Side-chain replacements in a nanobody against an MPN domain protein

The target is an MPN domain-containing protein from Chloroflexota.

Target sequence: MSTLRLHLSAALRAALEAEARQGAPNEVCGVLGGIWRGAIGYATCHIAVPNIAPTPQTHFVMDHGVMVAAIEALERARRDLIGVYHSHPCSAPIPSPADLAACAWIATPYLIIGYAATQPTLAAWLLNGATFTHLLLI

Starting nanobody, numbered sequentially along its chain: QVQLVESGGGLVQAGGSLRLSCAASGSTSSINNMGWYRQAPGKQRDFLAVINRGGITIYADSVKGRFTISRDNAKNTAYLQMNSLKVEDTAVYYCAAIVSGVRVRLYWGQGTQVTVSS

A model of the two together, with the target as the first chain:
């Protein structure tokens, strides 16, 4: 079996970085759309979902009704849900203990946009039981 | 494949209570979120409440304090306790589940009617 990988189109990468910068100091979040081909998820679009966490600078909670509507919109457009994303406006794209406690997306790509420095860094993860493992981002 | 079956709907007087159940069957080990929605005739579907595998819950403002979602992972069943029902709560209530994995899937139940009479 091929190793699971996530591919971001250049346009999507730019859009996610822009959304994350504009949302700072709050975390932003949403869903990634595209097409699965074998073990590679080709993400080409996103749908932003409001972060309704009480402390949005360090936590995210997706507005669930909007998230389900976004998933349905992808289905109507004959697109796959490739993964979910959120931002770390002041830190590296590494899952926090809060991310681990809140995440229920088993075996679904989990993309983080991090701003530990001026230029953003992106990293992808899979929840494997109680831990996140690094997912190859290509 | 996951199948969702709602039960517990019916006719109730305003101020009363009902408890809805949503039993999931099939490939249930990957169910991420289970949630409740409703749709009244001529209206858009409204989100009510969701609970994830870890027990985190989210409620719509319109039902906060009156409705409680819970989940029994061993039975693959979600519940919606509805108290202080109003005529405006009359709708078909739908269960939904998100099954996580490489191919994320959203499943819907058939719906159960709740009618609140004044």
């Amino acid at each position: 079996m091929s190793t699971l990988r996530l591919h971001l189109s250049a346009a999507l990468r730019a859009a996610l970085e822009a959304e994350a910068r504009q949302g700072a100091p709050n975390e932003v979040c949403g869903v990634l759309g595209g097409i699965w081909r074998g073990a590679i998820g080709y993400a080409t679009c996103h749908i932003a979902v409001p972060n309704i966490a009480p402390t949005p600078q360090t936590h995210f909670v997706m507005d669930h009704g909007v998230m389900v509507a976004a998933i349905e919109a992808l289905e109507r457009a004959r697109r796959d849900l490739i993964g979910v994303y959120h931002s770390h406006p002041c830190s590296a794209p590494i899952p926090s203990p809060a991310d681990l406690a809140a995440c229920a997306w088993i075996a679904t790509p989990y993309l983080i946009i991090g701003y530990a420095a001026t230029q953003p860094t992106l990293a992808a993860w899979l929840l494997n039981g109680a831990t996140f493992t690094h997912l190859l981002l290509i | 494949q996951v199948q969702l079956v709602e039960s517990g709907g019916g006719l109730v007087q305003a101020g009363g209570s009902l408890r809805l159940s949503c039993a999931a069957s099939g490939s249930t080990s990957s169910i991420n979120n289970m949630g409740w929605y409703r749709q009244a005739p001529g209206k858009q579907r409204d989100f009510l409440a969701v609970i994830n595998r870890g027990g985190i819950t989210i409620y719509a403002d319109s039902v906060k304090g009156r409705f409680t979602i819970s989940r029994d992972n061993a039975k693959n069943t979600a519940y919606l306790q509805m108290n202080s029902l109003k005529v405006e709560d009359t709708a078909v209530y739908y269960c939904a589940a998100i099954v996580s994995g490489v191919r994320v899937r959203l499943y819907w139940g058939q719906g159960t009617q709740v009618t609140v009479s004044s």

Every structure and outcome here is computed, and none is measured in an experiment.

Would Asn33→Ser, in the binder's CDR1, count as an affinity-maturing change? Yes, it is predicted to mature affinity. Asparagine rests against the target's His64, while the shorter serine only grazes it. Elsewhere, binder residues Asn32, Arg53 and Ile98 gain contacts with target Trp105, Ile106 and Ile71, respectively, so a smaller residue may let the surrounding loops settle closer. This becomes the working design.

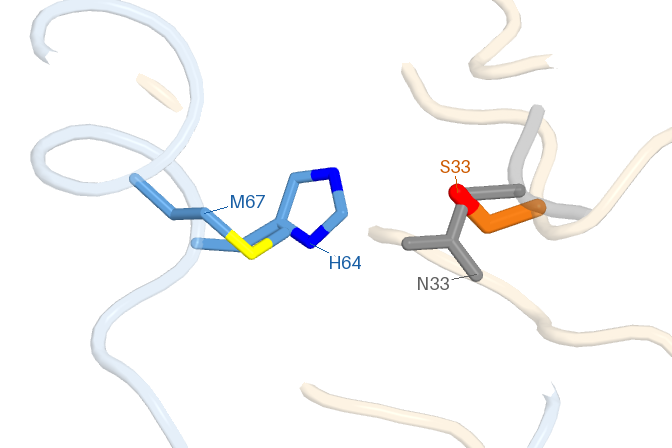
Asn33→Ser near target His64 and Met67, with the old side chain gray, the new one orange and the target's residues blue. Throughout, dashed lines are the polar contacts of just the one model drawn; the description keeps to bonds found in a majority of the models.

For binding to the target, is Ser33→Leu an upgrade or a downgrade? A predicted downgrade. Leucine makes only glancing contact with target His64 and Met67, and the binder's Arg53, Ile56 and Ile98 come away from target Ile106, Ala102 and Ile71. The extra bulk seems to hold the surfaces apart, and serine stays.

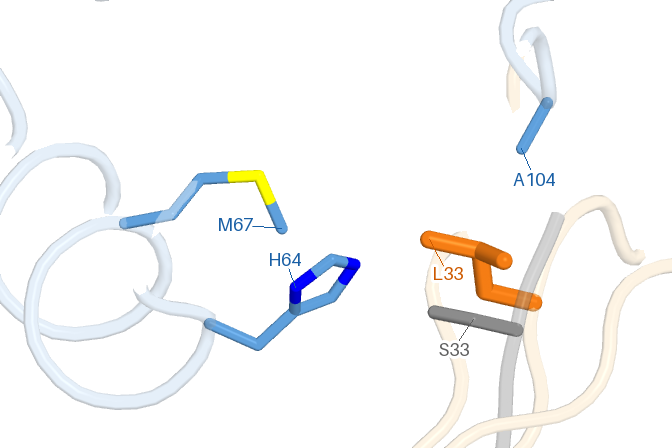
Ser33→Leu beside target His64, Met67 and Ala104.

Does Val50→Pro, in CDR2, give a better binder, a worse one or an equivalent? A worse binder, as modelled. Either residue lies against target His64, which even gains hydrogen bonds from the binder's Ser33 and Tyr37. But binder Asn52 and Leu106 lose touch with target Ala104 and Ile71, and binder Trp108 loses its hydrogen bond to target Glu72. Proline's constrained backbone may shift the wider fit, so valine is kept.

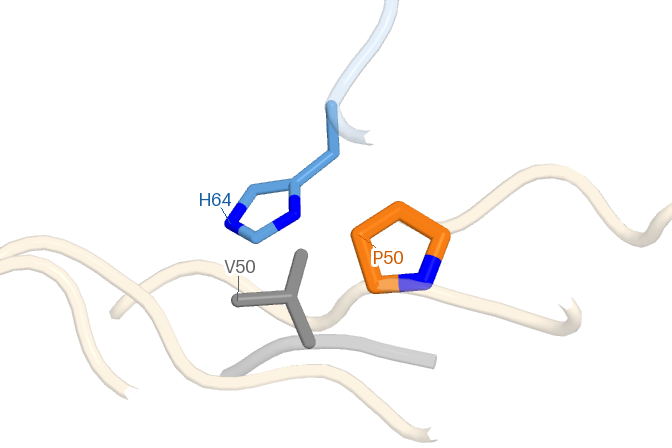
Val50→Pro next to target His64.

How would you rate Gly101→Arg, in CDR3, as a change to binding? Very harmful, the prediction says. Glycine uses its backbone to hydrogen-bond with the target's Thr108 and the backbone of its Ile106. Arginine loses those bonds and merely brushes this loop, while binder Val102 loses its backbone hydrogen bond to target Trp36. The working design keeps glycine.

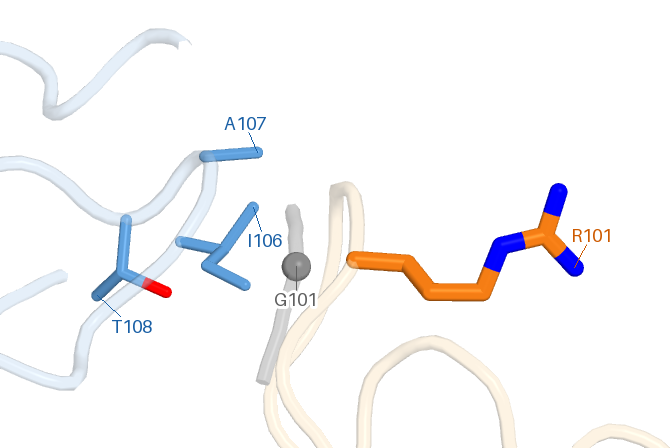
Gly101→Arg by target Ile106, Ala107 and Thr108.

Would Gly101→Ile mature affinity? No, predicted affinity erodes sharply. Isoleucine also gives up the backbone bonds, leaving a faint contact with target Ala107, and binder Asn32 and Ser100 part from target Trp105. Since charged and hydrophobic side chains both fare badly, the likely need is for glycine's small size or backbone freedom. The replacement is dropped.

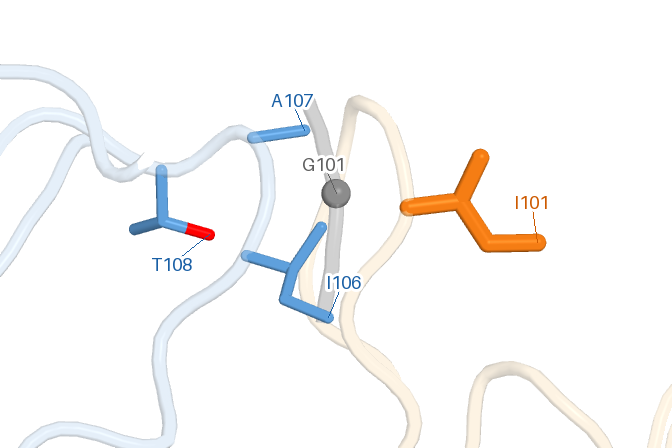
Gly101→Ile with target Ile106, Ala107 and Thr108.

Is Asn32→Tyr, in CDR1, an upgrade or a downgrade for binding? The computed result is an upgrade. Tyrosine still lies against target Ala104 and Trp105, although asparagine's hydrogen bond to the Ala104 backbone is gone. CDR3 gains contacts too, including a backbone-to-backbone hydrogen bond between binder Val104 and target Leu81. An aromatic ring plausibly suits the nonpolar patch better than a small amide does. Tyr32 joins Ser33 in the working design.

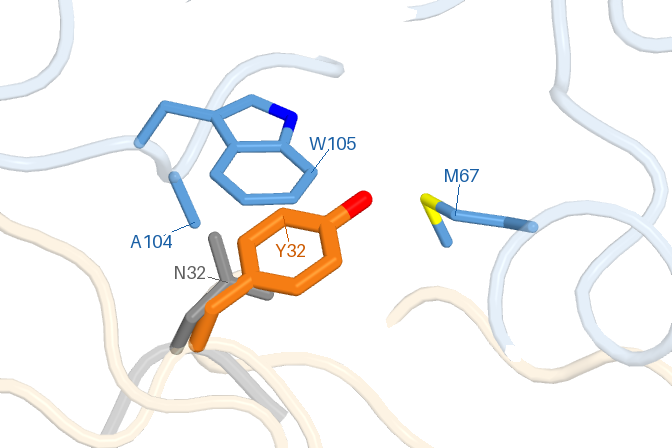
Asn32→Tyr among target Met67, Ala104 and Trp105.

What do you expect of Ser33→Tyr: better binder, worse binder or equivalent? A far worse binder, by prediction. In the working design, serine now forms a hydrogen bond with target His64. Tyrosine trades that for contact with His64 and nearby Met67, while binder Arg53 and Ile56 lose their hold on the target loop carrying Ala102, Ala104 and Ile106. As with leucine, size is the likely problem, and serine remains.

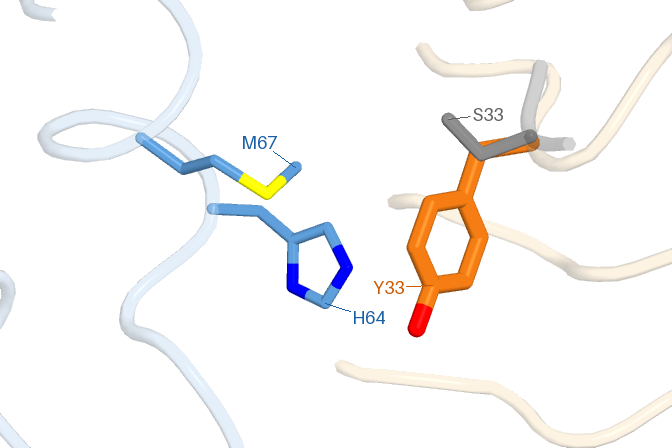
Ser33→Tyr alongside target His64 and Met67.

How does Arg103→Ile, in CDR3, rate as a change to binding? Most likely neutral, going by the computation. Isoleucine preserves arginine's contact with target Trp36 and Asp80 but cannot form its salt bridge to Asp80. That bridge apparently adds little, as can happen when water competes for the charges. With nothing gained, the working design keeps arginine.

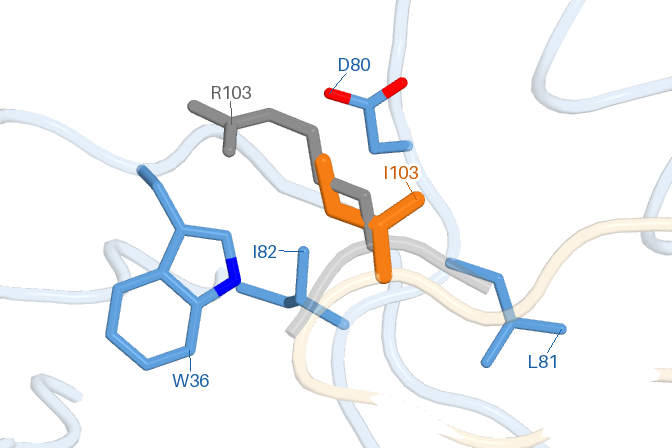
Arg103→Ile near target Trp36, Asp80, Leu81 and Ile82.

Would Gly54→Ser/Leu106→Phe, in CDR2 and CDR3, be an affinity-maturing pair? No, modelled affinity falls steeply. Glycine scarcely reaches target Ala104, whereas serine hydrogen-bonds to the target backbone from Ala101 to Cys103. Leucine, however, nestles against Val68, Ile71 and Glu72 of the target's helix, and phenylalanine retains only Val68. The salt bridge from binder Arg45 to target Glu72 also breaks. The ring may fit the helix poorly, but this design cannot separate the two replacements, and neither is kept.

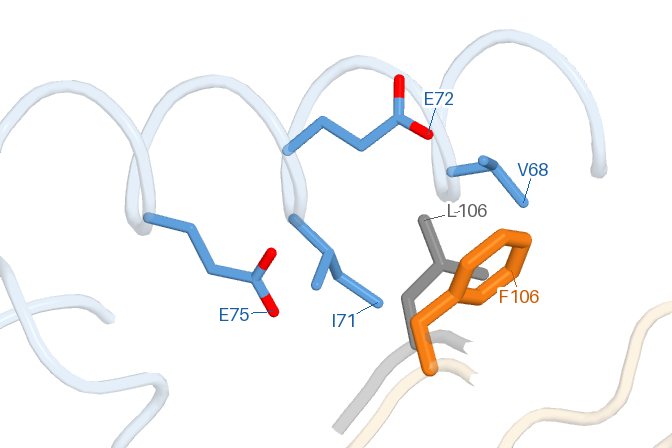
Leu106→Phe beside target Val68, Ile71, Glu72 and Glu75.

Is Arg103→Lys/Leu106→Val an upgrade or a downgrade for binding? It is computed to be a downgrade. Lysine reproduces arginine's contacts, including the salt bridge to target Asp80. Valine still meets target Val68 and Ile71 but falls short of Glu72. Since binder position 103 tolerates even isoleucine, the shortening at 106 is the likelier cause, though it is not tested alone. Both are set aside.

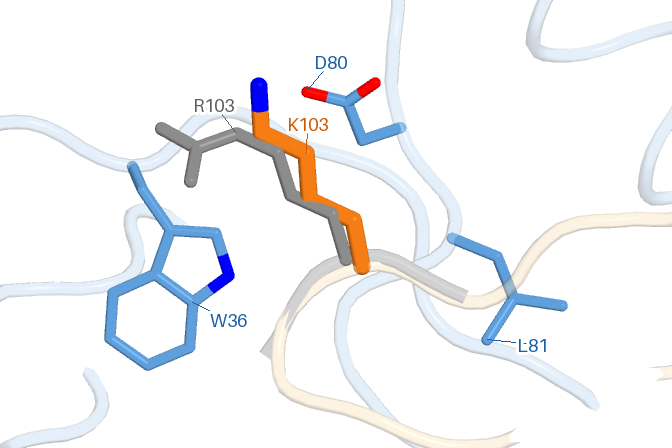
Arg103→Lys with target Trp36, Asp80 and Leu81.

Does Ile58→Gln/Val102→Arg, in CDR2 and CDR3, make a better, worse or equivalent binder? A far better binder, according to the prediction. Isoleucine touches target Ile52 and Val61, whereas glutamine lies against target Ile52 and His64 and hydrogen-bonds to the backbone of Met62 and His64. Arginine keeps valine's contact and backbone hydrogen bond with target Trp36, and adds contact with target Leu4 and a hydrogen bond to the backbone of target Gly38. Both long polar side chains reach backbone groups that their predecessors' side chains cannot bond with. That may explain the gain, though neither can take the credit alone, and both enter the working design.

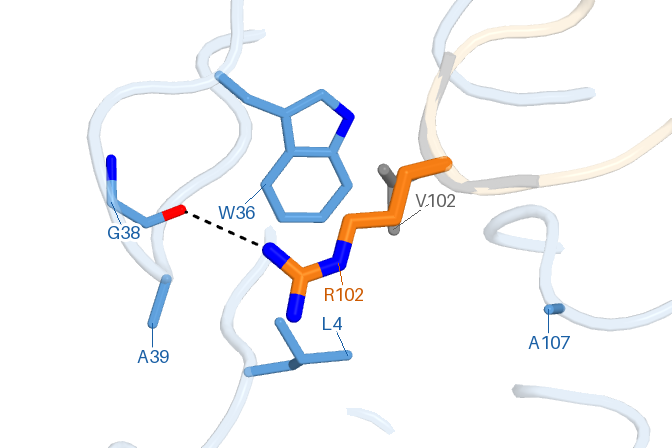
Val102→Arg among target Leu4, Trp36, Gly38, Ala39 and Ala107.

How should we rate Ser100→Tyr, in CDR3, for binding? It is expected to be very harmful. Serine sits against target Trp105 and Ile106 and hydrogen-bonds to the Ile106 backbone. Tyrosine still touches Ile106 but loses the rest, and the binder's neighbouring Gly101 loses its own backbone bond to that residue. The ring probably pries the loops apart, so serine stays.

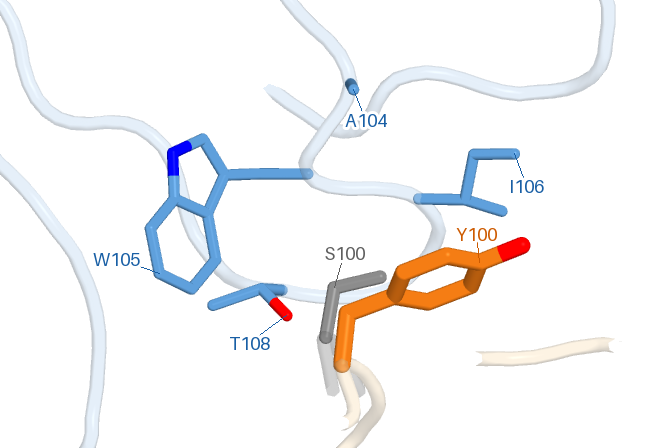
Ser100→Tyr by target Ala104, Trp105, Ile106 and Thr108.

Would the binder's Leu106→Arg mature affinity? No, it erodes the predicted affinity. Arginine forms a salt bridge with target Glu72 but gives up leucine's snug fit along the helix. Meanwhile binder Arg45 loses its bridge to the same glutamate, and binder Tyr37 leaves target Val68. The design seems to exchange one charge pair for another at the cost of hydrophobic contact, and leucine is retained.

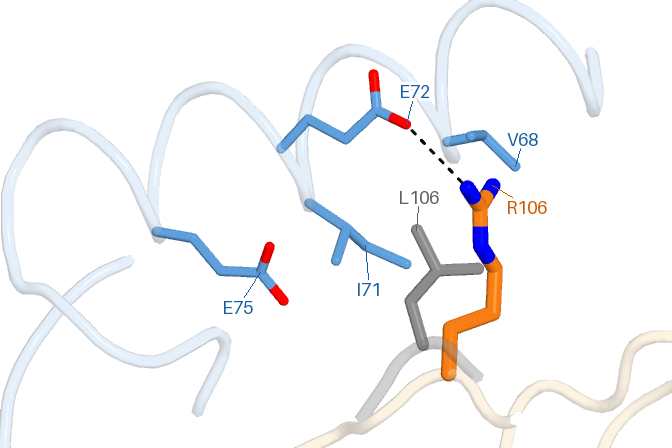
Leu106→Arg near target Val68, Ile71, Glu72 and Glu75.

For binding, is Gly101→Asp an upgrade or a downgrade? A large downgrade, as modelled. Aspartate only skims target Ile106 and Ala107, and the backbone hydrogen bonds to that loop disappear. Binder Arg53 also loses target Ala104 and Ile106. A negative side chain thus does the same kind of damage as a positive or nonpolar one, which points to geometry as the cause. Glycine remains.

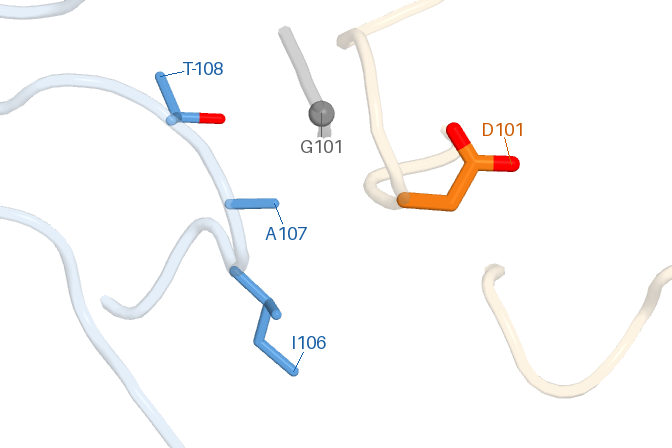
Gly101→Asp next to target Ile106, Ala107 and Thr108.

Is the binder with Leu106→Tyr better, worse or equivalent? A worse binder is predicted. Tyrosine holds on to target Val68 but misses Ile71 and Glu72, and binder Ser33 and Ile98 lose their contacts with target His64. Like phenylalanine, it appears unable to follow the helix surface as leucine does. The working design is unchanged.

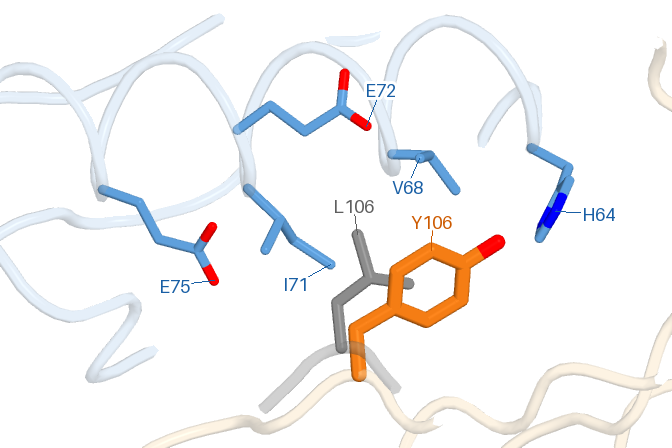
Leu106→Tyr with target His64, Val68, Ile71, Glu72 and Glu75.

The best design overall carries Asn32→Tyr/Asn33→Ser/Ile58→Gln/Val102→Arg. It is predicted to bind far better than the starting nanobody, and its interface is modelled with confidence.

Final sequence: QVQLVESGGGLVQAGGSLRLSCAASGSTSSIYSMGWYRQAPGKQRDFLAVINRGGITQYADSVKGRFTISRDNAKNTAYLQMNSLKVEDTAVYYCAAIVSGRRVRLYWGQGTQVTVSS

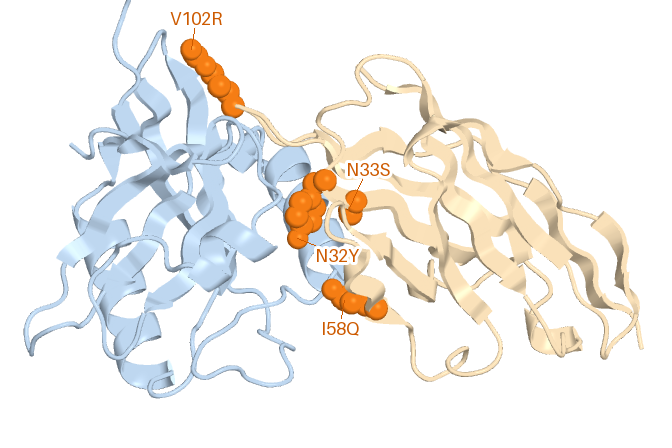
The whole final complex, with the target pale blue, the binder pale orange and the side chains that differ from the start as orange spheres.

So what does this target want from a binder? The predictions favor a CDR3 that lies close along the target loop from Trp105 to Thr108, with a small serine at binder position 100 and glycine at 101 making hydrogen bonds there. Against the target helix they favor leucine at binder position 106, supported by the binder's Ile98, Tyr37 and Arg45. In CDR1 they favor an aromatic ring at 32, beside target Trp105, and a small polar residue at 33, beside target His64. Glutamine at binder position 58 and arginine at 102, judged only as a pair, do well while bonding to the target backbone, and position 103 can do without its charge.

The predictions argue against bulk at binder positions 33 and 100, any of the side chains tried at 101, proline at 50, and aromatic, charged or probably shorter residues at 106. They also suggest that a new hydrogen bond or salt bridge is no gain if it unsettles the fit around it.